The starting design is an antibody Fv modelled against a bacterial DUF4926 domain-containing protein.

Target sequence: MFKELDIAVLRRDVPEHDLKSGDIGAIVHCYDVGEMYEVEFVDAGGKTVALLTLGAADIRAMDGSEILHVRGLEKAAA

Starting Fv: VH: QVQLVQSGAEVKKPGSSVKVSCKASGYNLSRYELHWVRQAPGQGLEWIGYIIQSRGKIEYNQNFKDKATITADESTNTAYMELSSLRSEDTAFYFCARYPPIESYWGQGTTVTVSS VL: DIQLTQSPSSLSASVGDRVTMSCKSSQSLLDTTFDRNYFAWYQQKPGKAPKLLIYWAKNLASGVPSRFSGSGSGTDFTLTISSLQPEDIATYYCHQSYSGWTFGGGTKLEIK

This is the structural model for those sequences.
């Protein structure tokens, strides 16, 4: 399914990390078990917003006919 | 293959300090939480804290905030835990471990003995 | 701080017995976003590092015999060994990773 360095699109909101469905991340590790992945979400400045363990049900591939869009982050406790 | 290899046993006097290393191979240590746990002889497991270097985050068990210092060196893929002002009750096995647990990896443990 | 209360503290059983042990958390370990309990069971033999048996309350870790199973959610969790084997002599620890880490006090399992 996904390989390291693939782009993954989040399928659901993750409010505790100020992430929403449609946010993109990068696959940084593929686990041997259960089609599980470590996915890094970064802001435009390169700061890691979250590093999450996600399954195939939580992410999808980017469609080639999708337009990338920016979303502002809400300020969370530092 | 992922492996965590810790430095060798230490014998220390009270009041001194010790620095235990945990070298990772087979993955980038900076991308994952790296935890430290101790176990006094015949006792249970006690969490010390963790580092996740890529996020610039270190968190300690409140009981260890003034005792332990956790660091990491990305260039050598090695984490460190330093204990200061050693006391006899710091005599224990010290383990490093990677989180999340899906692929569970623990170091082999480092014995630290504090005796006068 | 999240407390884990593990029971019993020690347990003696015969080869082939069904063995259960429990762990209770002072607060819920369930992440409702991912439907995931940040709870695990570890086995530890003397002189060795802990070995993961069950992750996220119910998932069998790679290479762990199928006689081990985990159940529960929220605050109450159980480890079951369906047919005890001689090599299962160990101390078993429950573990939470919802906020920091906490280990239970352990259940020492012995063979009669």
């Amino acid at each position: 399914m996904f390989k390291e360095l693939d782009i993954a699109v989040l399928r659901r909101d993750v409010p505790e990390h100020d992430l929403k469905s449609g946010d993109i991340g990068a696959i940084v590790h593929c686990y041997d078990v259960g089609e599980m992945y470590e996915v890094e979400f970064v802001d435009a400045g390169g700061k890691t917003v979250a590093l999450l363990t996600l399954g195939a049900a939580d992410i999808r591939a980017m469609d080639g006919s999708e337009i990338l869009h920016v979303r502002g982050l809400e300020k969370a406790a530092a | 293959q992922v492996q965590l290899v810790q430095s060798g046993a230490e014998v220390k006097k009270p009041g001194s300090s010790v620095k235990v290393s945990c070298k990772a191979s087979g993955y980038n240590l900076s991308r994952y939480e790296l935890h430290w746990v101790r176990q006094a002889p015949g006792q249970g497991l006690e969490w010390i804290g963790y580092i996740i270097q890529s996020r610039g985050k270190i968190e300690y068990n409140q009981n260890f905030k003034d005792k332990a210092t956790i660091t990491a060196d990305e260039s050598t893929n090695t984490a460190y835990m330093e204990l200061s002002s050693l006391r006899s009750e710091d005599t224990a096995f010290y383990f490093c471990a990677r989180y999340p647990p899906i692929e569970s990896y623990w170091g082999q443990g480092t014995t630290v003995t504090v005796s006068s | 701080d999240i407390q884990l209360t593990q029971s019993p503290s020690s347990l003696s059983a015969s080869v082939g017995d069904r063995v259960t042990m429990s762990c209770k958390s002072s607060q819920s370990l369930l992440d409702t976003t991912f439907d995931r309990n940040y709870f695990a069971w570890y086995q530890q033999k003397p002189g060795k590092a802990p070995k993961l048996l069950i992750y996220w309350a119910k998932n069998l870790a790679s290479g762990v015999p199928s006689r081990f199973s985990g159940s529960g959610s929220g605050t109450d969790f159980t480890l079951t060994i369906s047919s005890l084997q001689p090599e299962d002599i160990a101390t078993y620890y429950c573990h939470q990773s919802y906020s920091g880490w906490t280990f239970g006090g352990g259940t020492k399992l012995e063979i009669k």

Residues are numbered sequentially along each chain, not by an antibody scheme. All structures and binding outcomes here are computed predictions, not measurements.

Heavy-chain R31 in CDR-H1 forms a salt bridge with target E40, and heavy-chain Y32 rests against target H29 and E38. CDR-H2 reaches target T48, while CDR-H3 meets target H29, Y31, D32 and M36. In CDR-L1, light-chain F34 covers target V14, L54 and D58, with light-chain T33 and R36 supplying hydrogen bonds. Light-chain W56 in CDR-L2 lies on target M36 and T53. This design is the first reference, and any mutant that improves on the reference replaces it.

Mutant 1 changes heavy-chain Y to F at position 32, the ring against target H29 and E38. Compared with the reference, it produces tighter predicted binding. The ring keeps its contact with H29, so the gain may come from shedding a hydroxyl that is costly to bury. This becomes the reference.

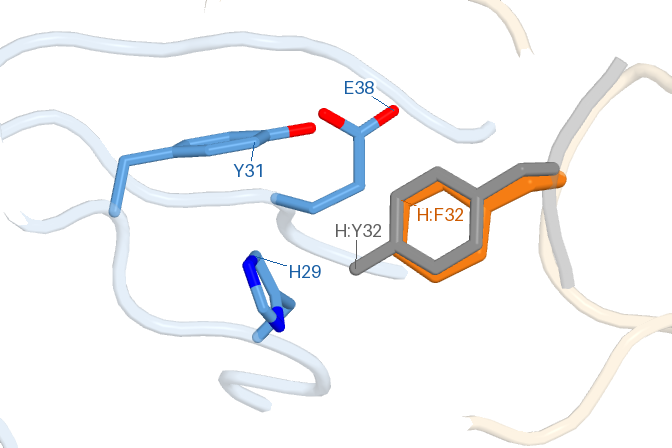
Heavy-chain Y to F at position 32, with the old side chain gray, the new one orange and target H29, Y31 and E38 blue. In every panel, a dashed line is a polar contact in that particular model; a bond that most other predictions lack is treated as absent in the text.

Mutant 2 changes light-chain F to V at position 34, where the ring currently touches target R12, V14, L54 and D58. I'd call it a loser for predicted binding, by a wide margin. No reliable bound arrangement emerges, but valine is probably too short to span this patch. The reference stays.

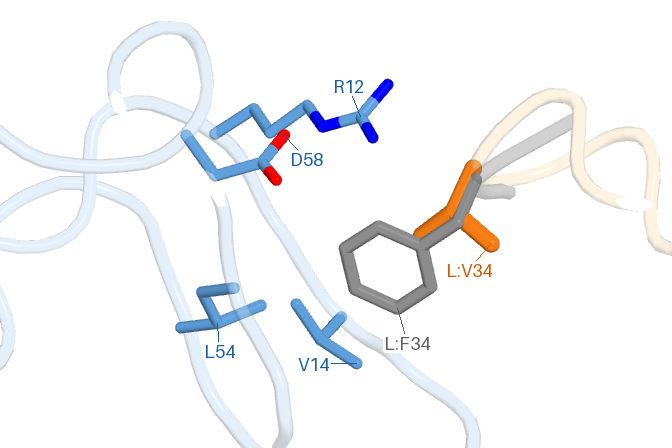
Light-chain F to V at position 34, beside target R12, V14, L54 and D58.

Mutant 3 combines heavy-chain P to V at position 100, heavy-chain E to K at position 103 and light-chain F to K at position 34. In CDR-H3, the proline and glutamate touch target Y31, and the glutamate hydrogen-bonds to target H29 and the D32 backbone. The phenylalanine covers the patch around target L54. Set against the reference, this is predicted to be a far weaker binder. Its placement is uncertain. Lost hydrogen bonds or a charge on a largely nonpolar patch could be responsible, and none of the changes is kept.

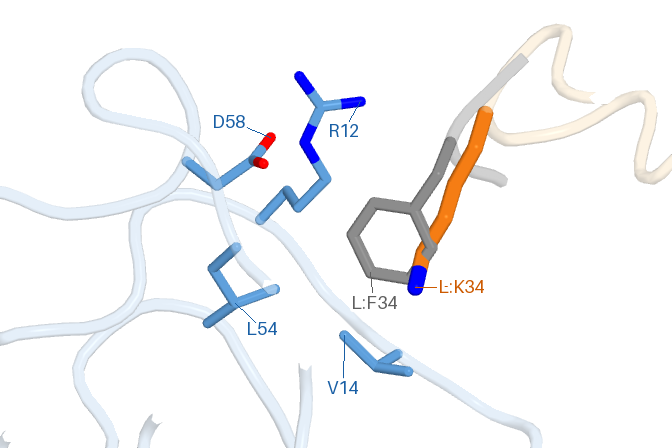
Light-chain F to K at position 34, laid onto the reference pose near target R12, V14, L54 and D58.

Mutant 4 makes three heavy-chain changes: Q to L at position 53, S to A at position 54 and I to V at position 102. In CDR-H2, the glutamine has no consistent partner and the serine grazes target T48. The CDR-H3 isoleucine touches target Y31, V33 and M36. The predicted effect on binding, judged against the reference, is a large improvement. The leucine also lacks a partner, the alanine's backbone hydrogen-bonds to target T48, and the valine retains target Y31 and M36. Heavy-chain R31 gains packing against target V28 and E40. The heavy-chain loops may seat better, though no single change can take the credit. All three carry forward.

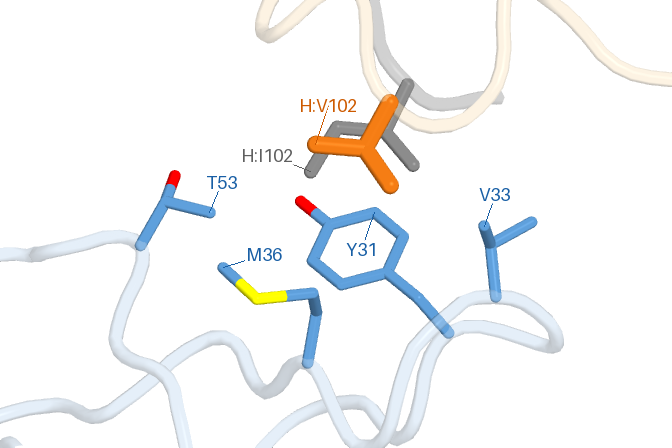
Heavy-chain I to V at position 102, beside target Y31, V33, M36 and T53.

Mutant 5 changes heavy-chain P to T at position 100, where proline now only brushes target Y31, E38 and T53. Compared with the new reference, it produces much looser predicted binding. Threonine contacts and hydrogen-bonds to target Y31, but heavy-chain F32 loses that residue and heavy-chain E103 loses its bond to the target D32 backbone. Proline's rigidity probably holds CDR-H3 in a shape that serves its neighbours, and it stays.

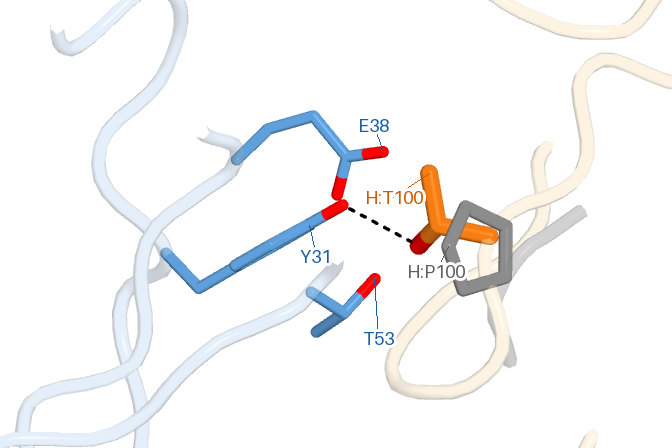
Heavy-chain P to T at position 100, near target Y31, E38 and T53.

Mutant 6 changes light-chain R to L at position 36. This arginine hydrogen-bonds to the target T53 backbone and forms a salt bridge with target D58. I'd call the change a loser for predicted binding. Leucine can make neither interaction and finds no lasting contact, which likely explains the drop. The arginine is retained.

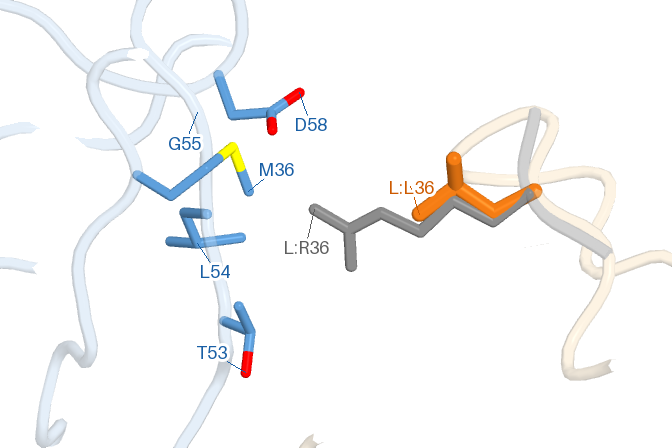
Light-chain R to L at position 36, near target T53, L54, G55 and D58.

Mutant 7 pairs heavy-chain A to V at position 54 with light-chain F to Y at position 34. The alanine's backbone bonds to target T48, and the phenylalanine touches target R12, V14, L54 and D58. Set against the reference, the mutant is a weaker binder in the prediction. Valine loses the hydrogen bond and only skims target E40, T48 and L51. Tyrosine loses target R12, and the salt bridge from light-chain R36 disappears. Added bulk at either site may disturb the fit, and neither change is kept.

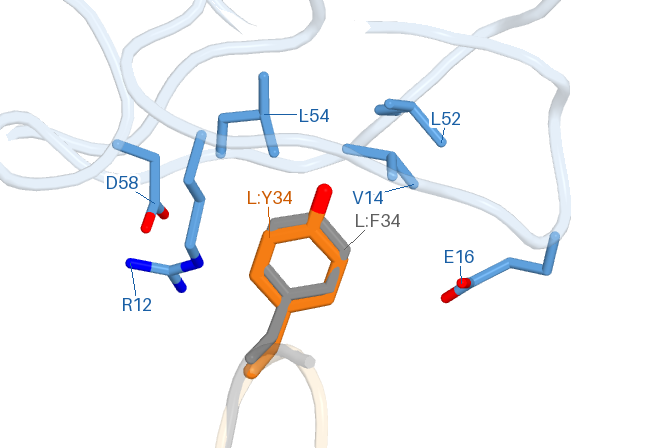
Light-chain F to Y at position 34, among target R12, V14, E16, L54 and D58.

Mutant 8 changes heavy-chain V to W at position 102 and light-chain F to W at position 34. The valine sits on target Y31 and M36, the phenylalanine on the patch around target L54. The predicted effect on binding is a large reduction from the reference. There is no trustworthy pose to inspect, but one or both indoles may be too large for the space. The reference stands.

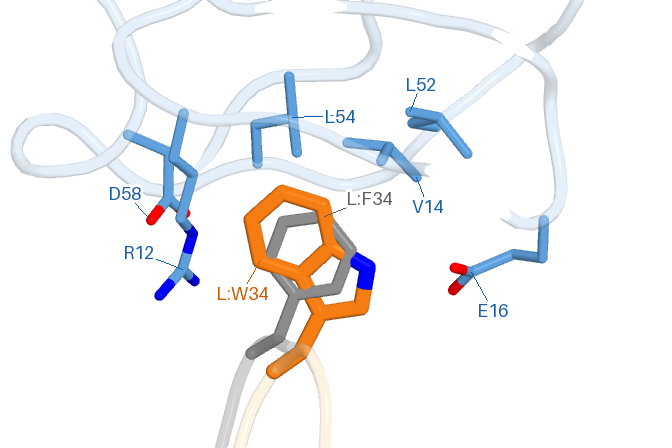
Light-chain F to W at position 34, among target R12, V14, E16, L54 and D58.

Mutant 9 changes heavy-chain F to H at position 32, whose ring lies against target H29 and Y31. Compared with the reference, this produces much looser predicted binding. Histidine still touches H29 and hydrogen-bonds to Y31, so the contacts do not readily explain the loss. Burying a polar ring may cost more than the bond repays. Phenylalanine stays.

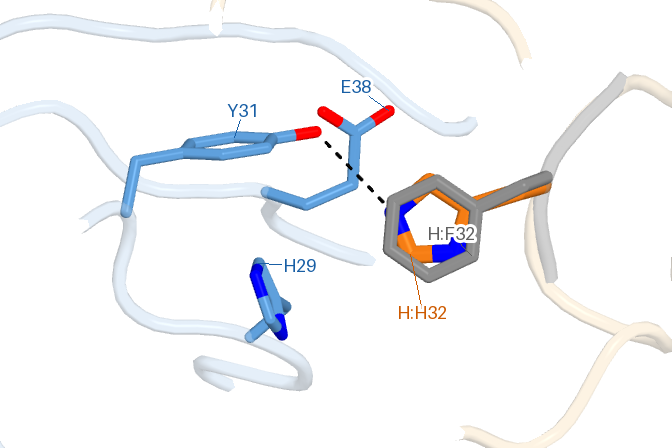
Heavy-chain F to H at position 32, beside target H29, Y31 and E38.

Mutant 10 changes heavy-chain F to Q at position 32, I to E at position 52 and A to S at position 54. The phenylalanine touches target H29 and Y31, the isoleucine meets target L51, and the alanine's backbone bonds to target T48. I'd call this a heavy loser for predicted binding. Glutamine hydrogen-bonds to Y31, glutamate remains against L51 and serine keeps the backbone bond. The likely costs are a lost aromatic ring and a charge beside a leucine, though they cannot be separated here. Nothing carries forward.

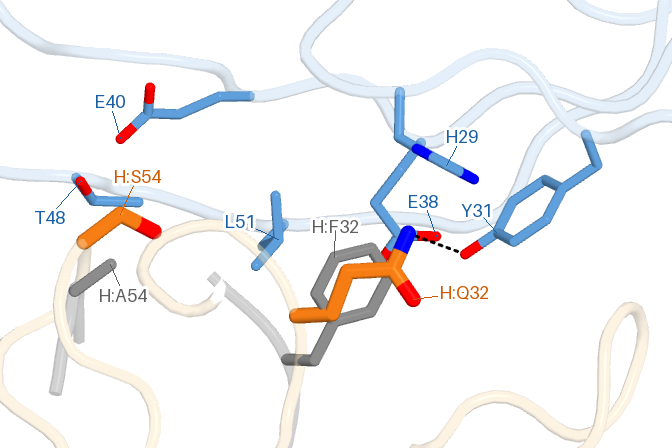
Heavy-chain F to Q at position 32 and A to S at position 54, with target H29, Y31, T48 and L51.

Mutant 11 combines heavy-chain P to V at position 100 with light-chain T to V at position 33. The proline lightly touches target Y31, E38 and T53, and the threonine rests on target V14. Set against the reference, it is expected to be a far weaker binder. The complex cannot be placed reliably. The result fits a need for proline in CDR-H3, although the light-chain change may contribute. Both are dropped.

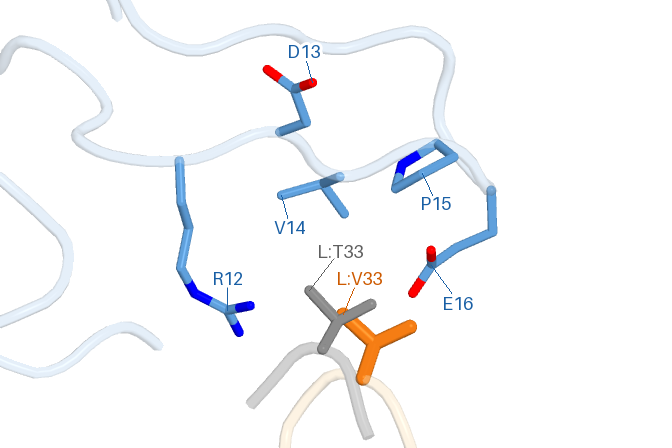
Light-chain T to V at position 33, along target R12 through E16.

Mutant 12 changes only light-chain F to Y at position 34, over target R12, V14, L54 and D58. Judged against the reference, the effect on predicted binding is a reduction. Tyrosine retains just L54, while light-chain T33 loses target V14 and light-chain R36 loses its salt bridge. The hydroxyl alone seems enough to unsettle CDR-L1, so phenylalanine stays.

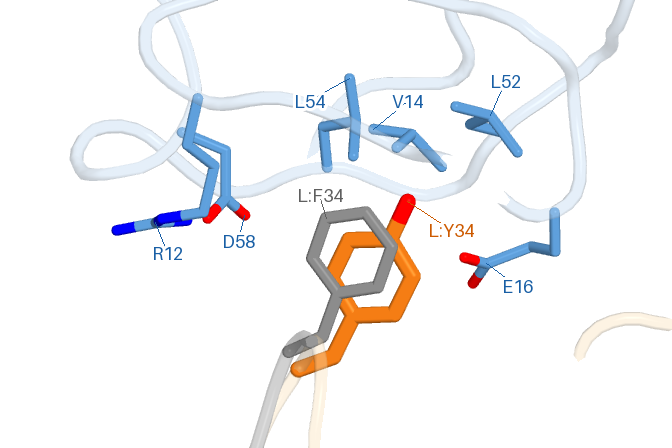
Light-chain F to Y at position 34, with target R12, V14, L52, L54 and D58.

Mutant 13 combines light-chain D to G at position 31 with light-chain F to Y at position 34. The aspartate lies near the like charge of target E16, and the ring covers the patch around target L54. Compared with the reference, the pair produces looser predicted binding. Glycine makes no stable contact, tyrosine touches target L54 and D58, and the light-chain R36 salt bridge is again absent. Removing a possible repulsion apparently does not make up for the tyrosine. The reference is unchanged.

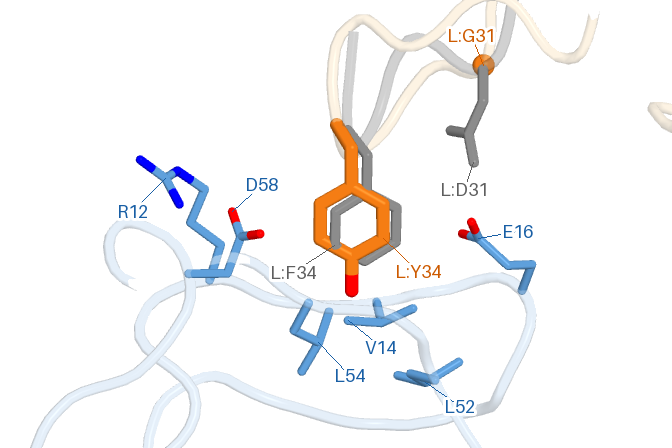
Light-chain F to Y at position 34 and D to G at position 31, near target V14, E16, L54 and D58.

Mutant 14 changes heavy-chain E to Q at position 103, light-chain D to N at position 31 and light-chain R to M at position 36. The glutamate bonds to target H29 and the D32 backbone, close to that residue's negative charge. The aspartate neighbours target E16, and the arginine holds target T53 and D58. I'd call this a loser by a large margin in predicted binding. No dependable pose results. Any relief from repulsion is probably outweighed by lost polar contacts, and all three charges are retained.

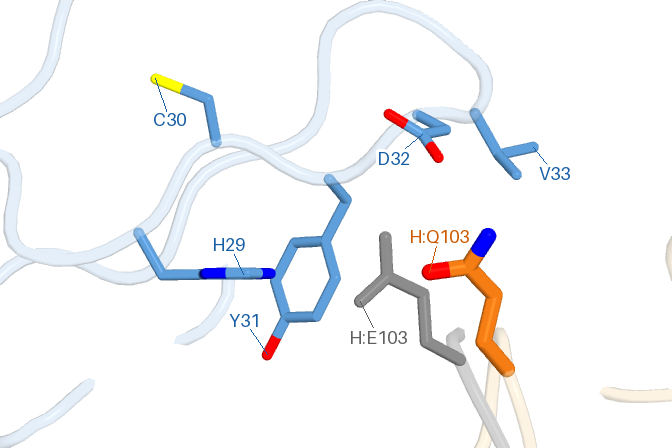
Heavy-chain E to Q at position 103, laid onto the reference pose along target H29 through V33.

Mutant 15 changes heavy-chain R to L at position 55 and V back to I at position 102. The arginine leans on target T48, the valine on target Y31 and M36. Set against the reference, this is predicted to be a roughly equivalent binder. Leucine reaches target T48 and L51, isoleucine keeps the valine's partners, and heavy-chain A54 loses its backbone bond. Gains and losses may cancel, and the reference stays.

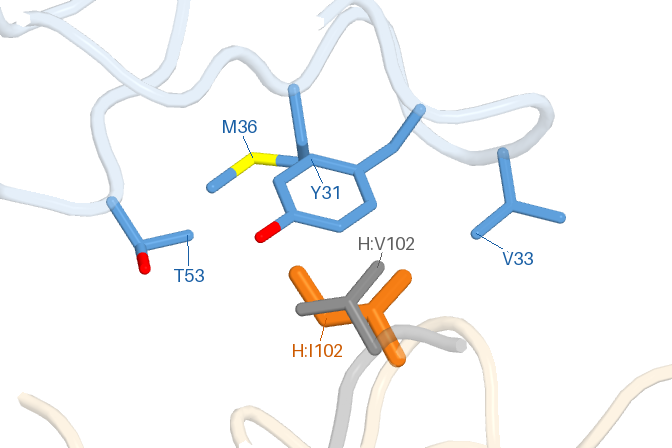
Heavy-chain V to I at position 102, beside target Y31, V33, M36 and T53.

Mutant 16 changes heavy-chain R to Y at position 31 and R to L at position 55. The first arginine touches target V28, E40 and L51, with a salt bridge to E40, and the second rests on target T48. Judged against the reference, the effect on predicted binding is an improvement. Tyrosine gives up the salt bridge but keeps V28 and L51, while leucine covers target T48, A50 and L51. Light-chain T33 also gains a backbone hydrogen bond to target R12. The mostly nonpolar surface around target L51 seems to suit these side chains better than two arginines, although neither change is tested alone. Both carry forward.

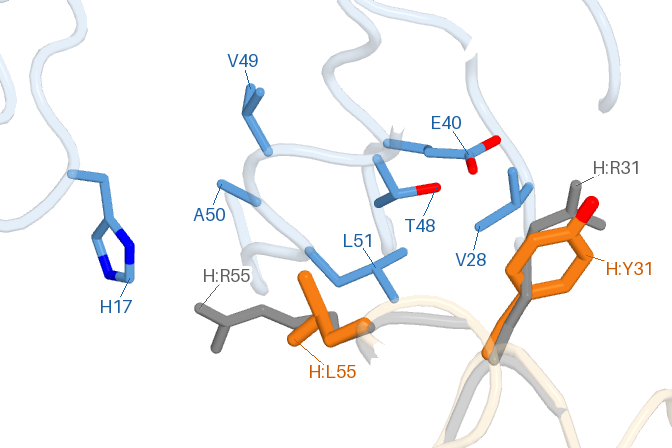
Heavy-chain R to Y at position 31 and R to L at position 55, with target V28, E40, T48, A50 and L51.

Mutant 16 is the best design overall, with far better predicted binding than the start and an interface modelled with moderate confidence. It carries heavy-chain Y31, F32, L53, A54, L55 and V102, with the light chain unchanged.

Final Fv: VH: QVQLVQSGAEVKKPGSSVKVSCKASGYNLSYFELHWVRQAPGQGLEWIGYIILALGKIEYNQNFKDKATITADESTNTAYMELSSLRSEDTAFYFCARYPPVESYWGQGTTVTVSS VL: DIQLTQSPSSLSASVGDRVTMSCKSSQSLLDTTFDRNYFAWYQQKPGKAPKLLIYWAKNLASGVPSRFSGSGSGTDFTLTISSLQPEDIATYYCHQSYSGWTFGGGTKLEIK

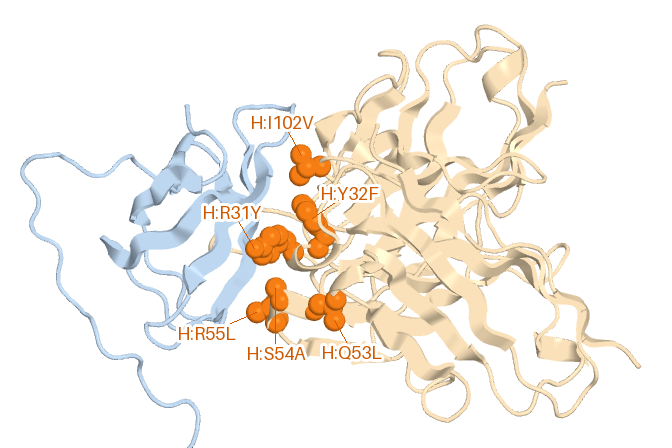
The whole final complex, with the target pale blue, the binder pale orange and side chains that differ from the start as orange spheres.

The predictions favor nonpolar packing over target V28, A50 and L51, supplied by heavy-chain Y31, I52 and L55, with a small residue at heavy-chain position 54 whose backbone can reach target T48. Around target H29, Y31 and M36, they favor phenylalanine at heavy-chain position 32, proline at 100 and a branched aliphatic residue at 102. The patch around target V14 and L54 prefers light-chain F34 to every alternative tried. Heavy-chain E103 and light-chain R36 provide hydrogen bonds to the target backbone that appear worth preserving, though only the arginine is tested alone.

The predictions argue against polar replacements at heavy-chain position 32, removing heavy-chain P100, and shrinking or adding a hydroxyl to light-chain F34. Combined changes also caution against tryptophan at heavy-chain position 102 or light-chain position 34, and against new charges on the nonpolar patches. On this target, an extra hydrogen bond is a poor guide to predicted binding when it comes at the expense of loop shape or nonpolar fit.